Engineer: The surface this nanobody covers is a mostly helical patch, with glutamates beside hydrophobic side chains and a short loop. It belongs to a Bacteroidota protein annotated as containing the DNA binding domain of methylated-DNA-[protein]-cysteine S-methyltransferase.

The target sequence: MIPRNPTEAQRNFFQEVHEVVRLVPAGRVTTYGAIAHYLGARHGARMVGWAMMAAHTADGYVPAHRVINRNGQLTGRLHFATPTAMQEALEAEGVRVIEDEVQEFKRLFWDPTAELE

The starting nanobody: EVQLVESGGGLVQAGGSLRLSCAASGFIFSRPQMYWYRQAPGKQRVVVASITFIKRTSYSNSVKGRFTISRDNAKNTVYLQMNSLKPEDTAVYYCARLNYRDDTVTWHWGQGTQVTVSS

This is the structural model for those sequences.
Amino acid sequence: MIPRNPTEAQRNFFQEVHEVVRLVPAGRVTTYGAIAHYLGARHGARMVGWAMMAAHTADGYVPAHRVINRNGQLTGRLHFATPTAMQEALEAEGVRVIEDEVQEFKRLFWDPTAELE
Amino acid sequence: EVQLVESGGGLVQAGGSLRLSCAASGFIFSRPQMYWYRQAPGKQRVVVASITFIKRTSYSNSVKGRFTISRDNAKNTVYLQMNSLKPEDTAVYYCARLNYRDDTVTWHWGQGTQVTVSS
Repeated sequence: MIPRNPTEAQRNFFQEVHEVVRLVPAGRVTTYGAIAHYLGARHGARMVGWAMMAAHTADGYVPAHRVINRNGQLTGRLHFATPTAMQEALEAEGVRVIEDEVQEFKRLFWDPTAELE
Repeated sequence: EVQLVESGGGLVQAGGSLRLSCAASGFIFSRPQMYWYRQAPGKQRVVVASITFIKRTSYSNSVKGRFTISRDNAKNTVYLQMNSLKPEDTAVYYCARLNYRDDTVTWHWGQGTQVTVSS
């Protein structure tokens, strides 16, 4: 768990991130940076990464497999139950993944700033 | 600069109602989750209610069914309708949002508005 002892503000930030992620449609992907930008967290992609680590133990479903880095890479995969679970979840939604990279990333990209306005 | 200004507090008898308002400026109001907190004398500031950007609400157990949070994105305002007030609801009520800076998350608080519920 990172941070080790989250403050109340950090716990609420994680919840705000999770709310955005719950709205990412199946078959689409978004990025840590796009979420951070939407929430007004300048340079906050790292904090969104922390929130996504917490997503695996959050109350309620969070589709953490739909959040990838800006290069389309599955950098969060090691926080899933198995090394391939993130890819398997994406493939079940029709998202192709080759060598830990989402194929057709530009087409599948879901930007909360554009989609939630 | 983010500003949150609460109003609508006052003295009310138990069973009464009050509506709090929070005027917001300095940010894109429609994006962040908005919160109401309260601080009773001698106690820590605690969450009362929250509302997401899609207007999904959450309440503490002590106020559920009596309080309603809402937001009007056109007026940059968040509200707290407080019904069936009890003396235990006496507190300073704060409007809040999260403040994000680099790797740090803190709270931005309004100045607060006093609610006093007499028995």

How do they meet?

Analyst: All structures and outcomes here are computed, so experiments might show something different. Numbering is sequential along each chain and follows no antibody scheme. The binder's CDR3 lays Leu98, Tyr100 and Val105 around target Phe13, with binder Trp107 against target Ala9 and Asn12. CDR1 reaches target Glu16 and Tyr38, while CDR2 extends toward target Glu19 and Leu23.

Engineer: Is the binder swap V105S an improvement or a regression over the start, our running best?

Analyst: A large regression in predicted binding. Binder Val105 nestles against target Ala9, Gln10, Phe13 and Met47, and with serine the candidate has no reliable bound arrangement. A small polar side chain probably suits this greasy patch poorly. Valine stays.

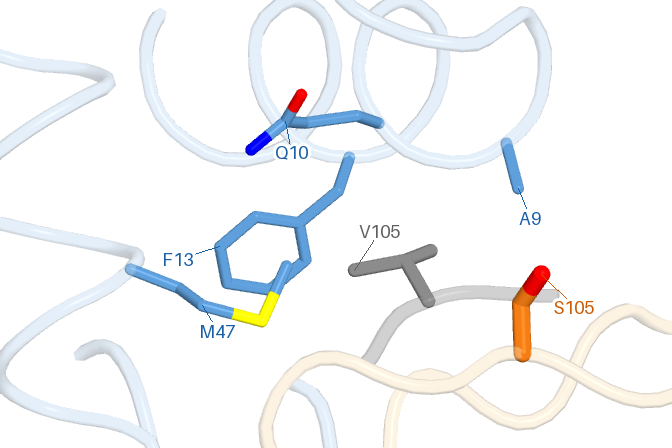
V105S, with the old side chain in gray, the new in orange, and target Ala9, Gln10, Phe13 and Met47 in blue. Each close-up shows one of several predicted models, with close polar atoms joined by dashes; the text follows the consensus of the predictions, so the two can differ.

Engineer: Could F53K with Y100L cost the binder some of its grip?

Analyst: Yes, the predicted grip loosens greatly. Binder Phe53 rests on target Tyr38 and Leu116, while binder Tyr100 covers target Phe13, Gly40, Ala41 and Met47 and hydrogen-bonds to Glu16. With both rings replaced and a charge added, the binder cannot be placed with confidence. Neither swap can be blamed alone, and both are dropped.

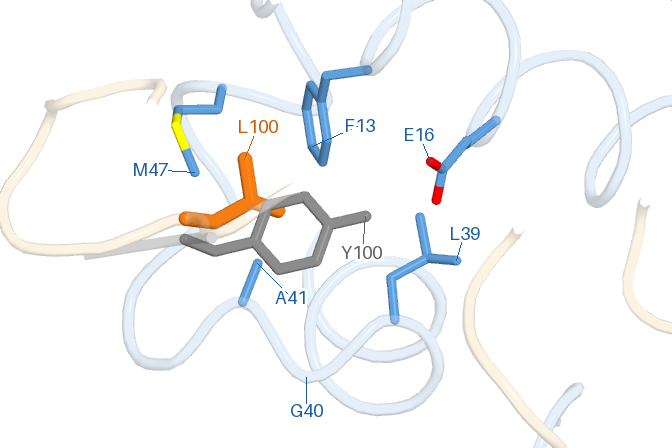
Y100L laid onto the earlier design's pose, near target Phe13, Glu16, Ala41 and Met47.

Engineer: Predict the consequence of R31L with W107Q for target engagement.

Analyst: Probably much weaker engagement. Binder Arg31 lies against target Tyr38 and forms a salt bridge with Glu117, and binder Trp107 covers target Ala9 and Asn12. The candidate gives up a charge and a broad ring together, and no dependable complex emerges. Either loss could matter, and the start remains the running best.

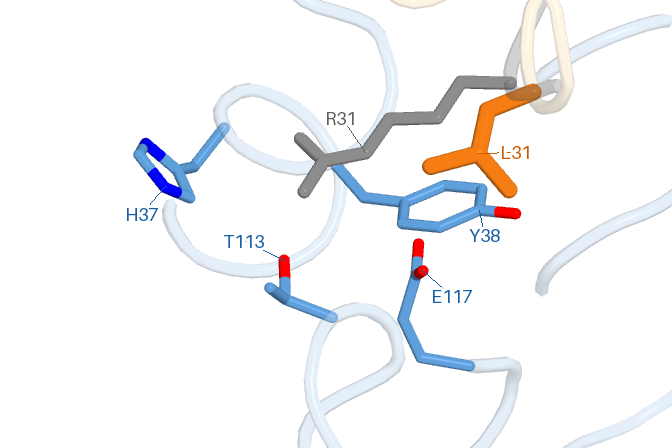
R31L laid onto the earlier design's pose, beside target His37, Tyr38, Thr113 and Glu117.

Engineer: Rate R56N as positive, negative or null for affinity.

Analyst: Null, by prediction. Binder Arg56 in CDR2 forms a salt bridge with target Glu19, which the shorter, neutral asparagine hardly reaches. The bridge seems to add little, perhaps because water competes for both charges. The swap is not kept.

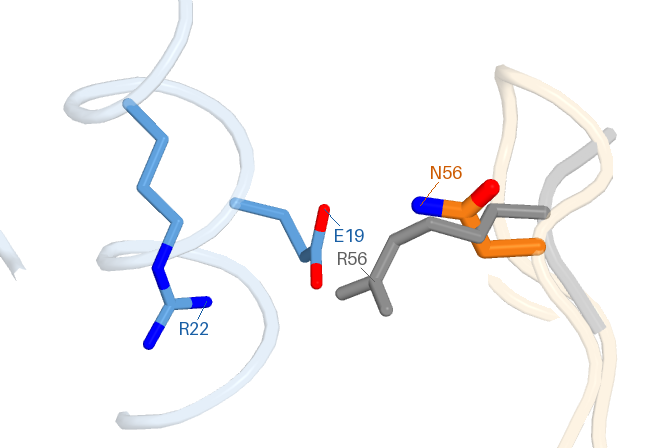
R56N beside target Glu19 and Arg22.

Engineer: Is binding diminished in the candidate with R31S and D103R?

Analyst: Yes, predicted binding is sharply diminished, so neither stays. Serine lacks the reach and charge that binder Arg31 offers target Tyr38 and Glu117. Binder Asp103 in CDR3 only grazes target Arg46, Met47 and Trp50, but an arginine there might repel Arg46. Without a trustworthy pose, both explanations remain guesses.

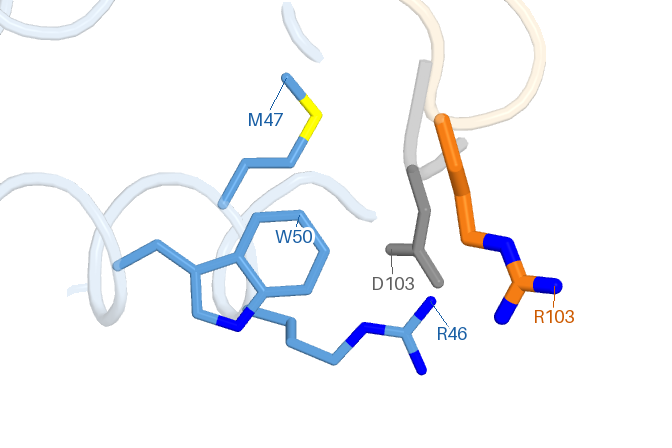
D103R near target Arg46, Met47 and Trp50.

Engineer: Is T52S with R101G an improvement or a regression?

Analyst: A predicted improvement, and this becomes the running best. In CDR2, binder Ser52 settles against target Glu19, which threonine only brushed. In CDR3, binder Arg101 had no stable partner, and glycine just skims target Met47. Binder Tyr35 gains a hydrogen bond to target Asn12, while binder Ile54 leaves target Leu23. Smaller residues may let the loops seat better, though the credit cannot be divided.

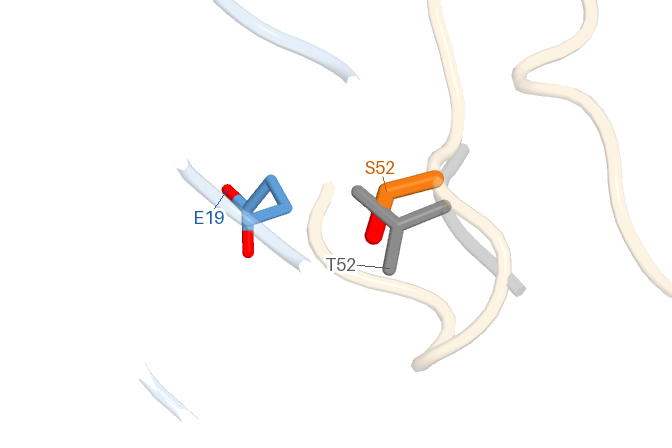
T52S beside target Glu19.

Engineer: Could R31Y with D103G loosen the grip?

Analyst: Yes, the modelled grip loosens severely, and the pair is dropped. In the running best, binder Arg31 touches target Tyr38 and hydrogen-bonds to its backbone. Binder Asp103 now forms a salt bridge with target Arg46 and leans on Trp50. Replacing both charged residues leaves no convincing pose to show which matters more.

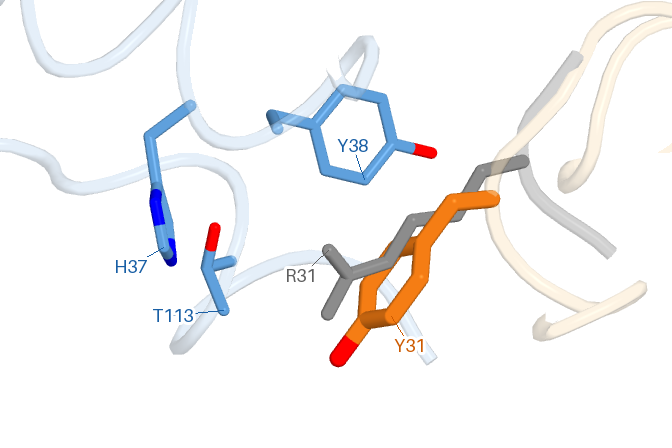
R31Y near target His37, Tyr38 and Thr113.

Engineer: What do you predict P32R does to engagement?

Analyst: Probably stronger engagement, and the swap joins the running best. Binder Pro32 in CDR1 scarcely reaches target Glu16, whereas arginine forms a salt bridge with it. Binder Ser52 and Ile54 also gain contacts with target Glu19, and binder Tyr100 trades target Gly40 for Leu39, although binder Tyr35 loses its bond to target Asn12. A long positive side chain plausibly suits this acidic spot, and removing proline may also relax the loop.

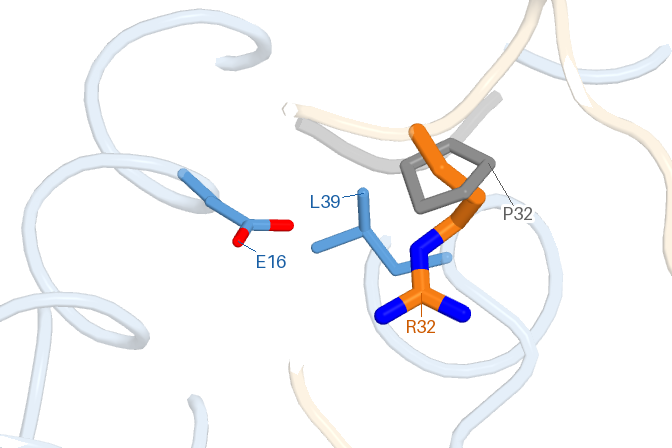
P32R beside target Glu16 and Leu39.

Engineer: How would you rate R32F with D103Q for affinity?

Analyst: Strongly negative, as modelled, so neither is kept. Phenylalanine at binder position 32 loses the salt bridge to target Glu16 and merely brushes Leu39 and Gly40. Glutamine at binder position 103 loses the bridge to target Arg46 and the packing against Trp50. Two charge pairs vanish together, and extra CDR2 contacts with target Tyr38 and Leu23 apparently cannot compensate.

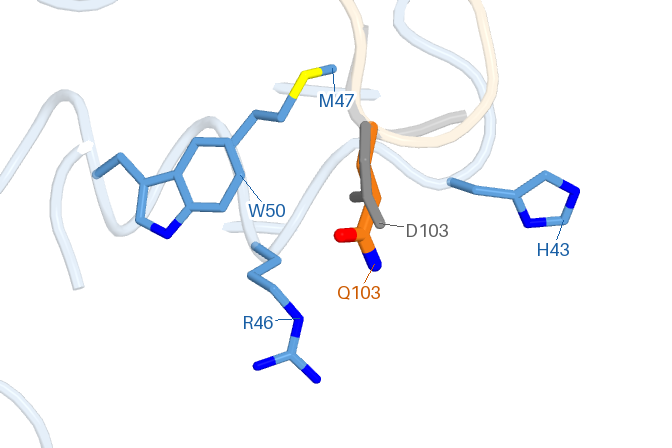
D103Q near target His43, Arg46, Met47 and Trp50.

Engineer: Does Q33S with W107Y diminish binding?

Analyst: No, predicted binding is undiminished, though about level, so the running best stands. Binder Ser33 touches target Glu16 as glutamine did. Binder Tyr107 keeps tryptophan's contact with target Ala9 and hydrogen-bonds to its backbone and to target Asn12. A smaller polar ring seems an adequate substitute in this pairing.

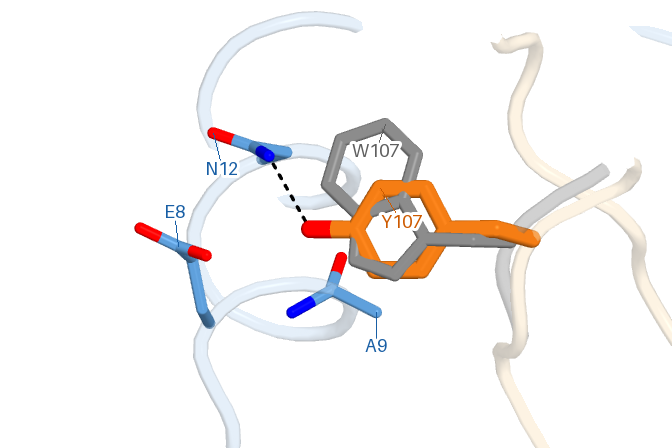
W107Y beside target Glu8, Ala9 and Asn12.

Engineer: Is Y100N an improvement or a regression?

Analyst: Neither; it is predicted to perform on par and is not carried forward. Binder Asn100 still meets target Phe13, but loses tyrosine's contacts with Leu39 and Ala41 and its hydrogen bond to Glu16. Meanwhile binder Arg31 pairs with target Glu117, and binder Arg32 engages target Leu39. Those gains may offset the missing ring.

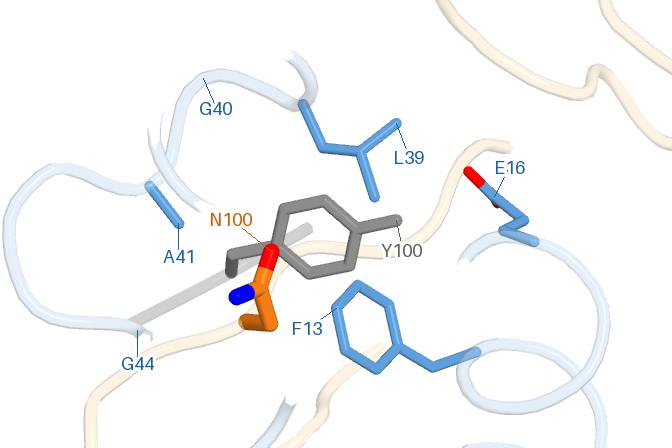
Y100N among target Phe13, Glu16, Leu39 and Ala41.

Engineer: Could L98S with V105A cost some grip?

Analyst: Yes, a great deal of the predicted grip, and both are dropped. Binder Leu98 sits against target Ala9, Asn12, Phe13 and Glu16, and binder Val105 shares target Ala9 and Phe13. Shrinking both leaves the binder's placement uncertain. Together with V105S, this suggests the patch needs hydrophobic bulk, though leucine's own share is not isolated.

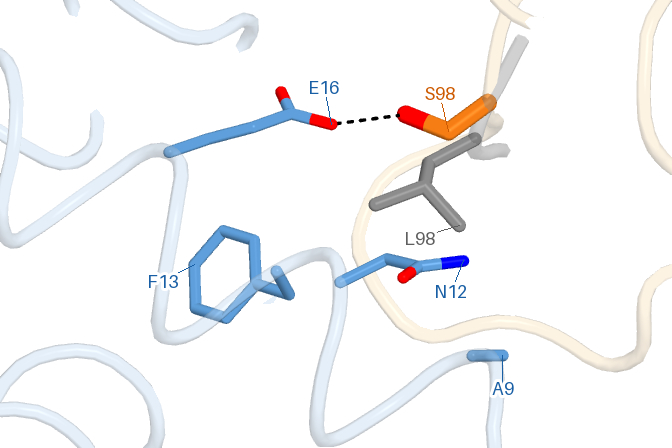
L98S near target Ala9, Asn12, Phe13 and Glu16.

Engineer: Predict the consequence of Y35H with F53N.

Analyst: Probably no change in engagement, and the running best stays. Binder His35 keeps contact with target Asn12 but loses the hydrogen bond to Glu16. Binder Phe53 now covers target Glu19, Val20, Leu23 and Leu116, where asparagine makes only glancing contact. Binder Arg32 and Gln33 engage target Glu16 more closely, which may compensate.

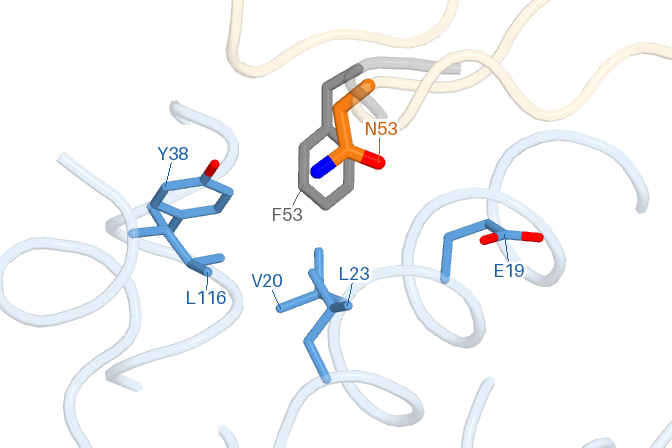
F53N near target Glu19, Val20, Leu23, Tyr38 and Leu116.

Engineer: Is R31P positive, negative or null for affinity?

Analyst: Strongly negative in the prediction, so arginine stays. Binder Pro31 still rests on target Tyr38, but neighbouring binder Arg32 loses its salt bridge to target Glu16, and binder Ser52 and Ile54 lose contacts with target Glu19. Proline restricts the backbone and may disturb how CDR1 presents its other side chains.

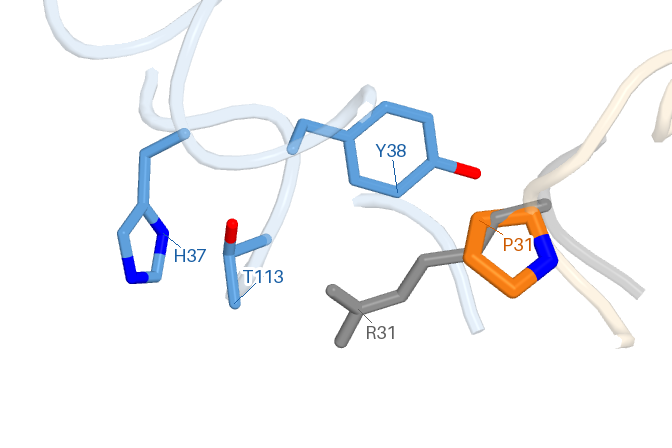
R31P beside target His37, Tyr38 and Thr113.

Engineer: Is binding diminished with R31N and G101R?

Analyst: Yes, computed binding is greatly diminished, and neither is kept. Binder Asn31 touches target Tyr38 and even hydrogen-bonds to its backbone, while binder Arg101 finds no lasting partner where glycine skimmed target Met47. Again the bridge from binder Arg32 to target Glu16 disappears, along with some CDR2 packing against target Glu19. These indirect losses may explain the drop, but either swap could cause them.

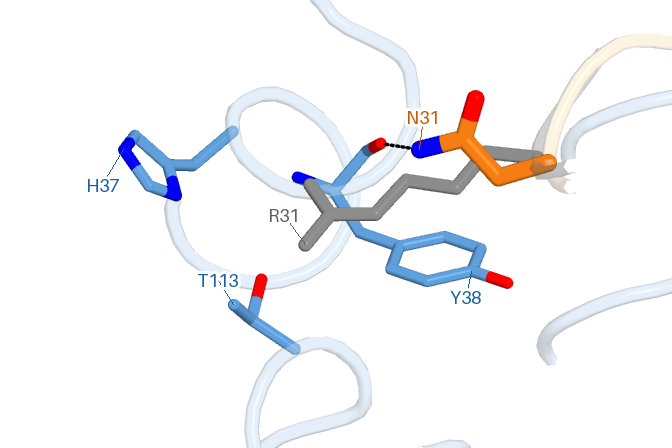
R31N beside target His37, Tyr38 and Thr113.

Engineer: Does D103H improve on the running best or fall behind it?

Analyst: Neither; predicted binding is on par, and aspartate stays. Binder Asp103 pairs with target Arg46 and touches Trp50, whereas histidine only grazes target Met47 and Trp50. That bridge therefore looks dispensable, which hints that R32F was the costlier half of its pairing with D103Q.

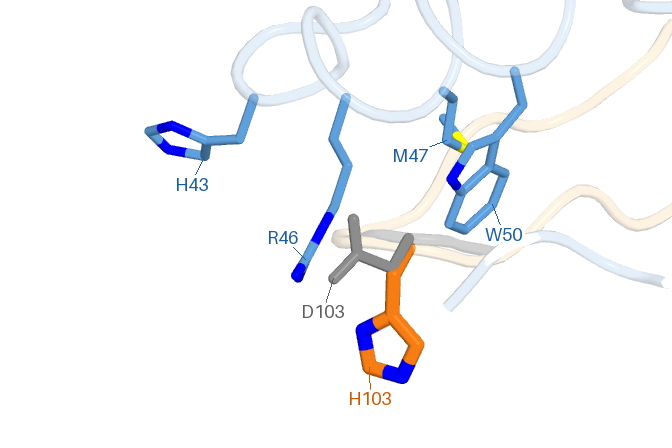
D103H near target His43, Arg46, Met47 and Trp50.

Engineer: Could R56Y with Y100F cost the binder some grip?

Analyst: No, the predicted grip tightens, and this becomes the running best. Binder Tyr56 gives up the salt bridge to target Glu19. Binder Phe100 loses the hydrogen bond to target Glu16, keeps Phe13, Leu39 and Ala41, and adds Ala36 and Gly44. Binder Arg32 gains a hydrogen bond to the backbone of target Leu39, and the backbone of binder Gln33 bonds to target Glu16. Without its hydroxyl, the ring may fit this largely nonpolar site better, but neither swap is tested alone.

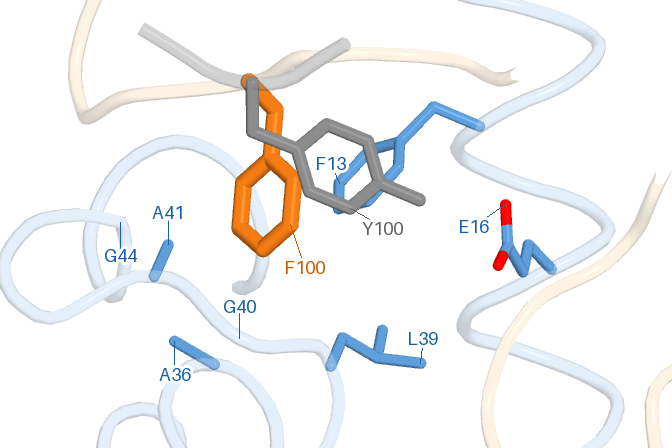
Y100F among target Phe13, Glu16, Ala36, Leu39, Ala41 and Gly44.

Engineer: What is the predicted consequence of Y56K with F100L?

Analyst: Probably no change in engagement, so the running best stands. Binder Lys56 restores a salt bridge to target Glu19 but sits near the like charge of target Arg22. Binder Leu100 retains target Phe13, Leu39 and Ala41 while losing Ala36 and Gly44, and binder Asp102 loses its bonds to the backbone of target Gly44 and Ala45. Gains and losses may roughly cancel.

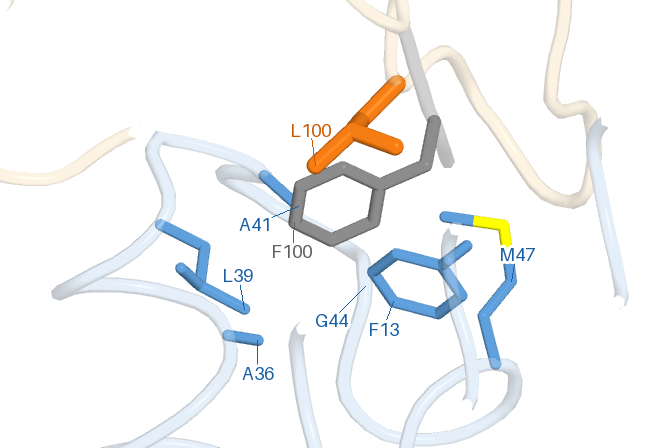
F100L among target Phe13, Ala36, Leu39, Ala41 and Gly44.

Engineer: Which design is best overall?

Analyst: The one carrying P32R, T52S, R56Y, Y100F and R101G. It is predicted to bind far better than the start, with a confidently modelled interface.

Its sequence: EVQLVESGGGLVQAGGSLRLSCAASGFIFSRRQMYWYRQAPGKQRVVVASISFIKYTSYSNSVKGRFTISRDNAKNTVYLQMNSLKPEDTAVYYCARLNFGDDTVTWHWGQGTQVTVSS

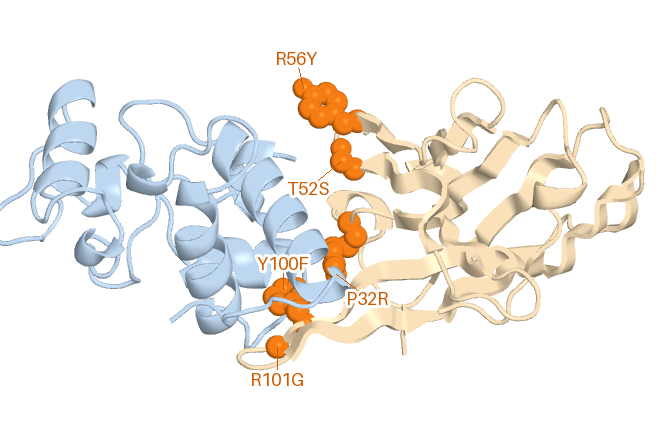
The whole final complex, with the target in pale blue, the binder in pale orange and the side chains that differ from the start as orange spheres.

Engineer: So what does this target want from a binder?

Analyst: The predictions favor hydrophobic CDR3 side chains around target Phe13: binder Leu98, Val105 and Phe100, though position 100 tolerates smaller residues. They favor arginine at binder position 32 to pair with target Glu16, and keeping binder Arg31 against target Tyr38, since every candidate replacing it fares far worse. Small residues at binder positions 52 and 101 are favored as a pair.

Around that core, an aromatic ring at binder position 107 covers target Ala9. Binder Tyr37 bonds to target Glu8, and binder Asp102 to the target backbone from Gly44 to Arg46, though neither is varied. Binder Phe53 packs broadly, yet appears replaceable in at least one pairing.

The predictions argue against shrinking the Leu98 and Val105 pair, putting serine at binder position 105 or proline at 31, and disturbing the bridge to target Glu16. Salt bridges from binder positions 56 and 103, by contrast, can go with little change in predicted binding.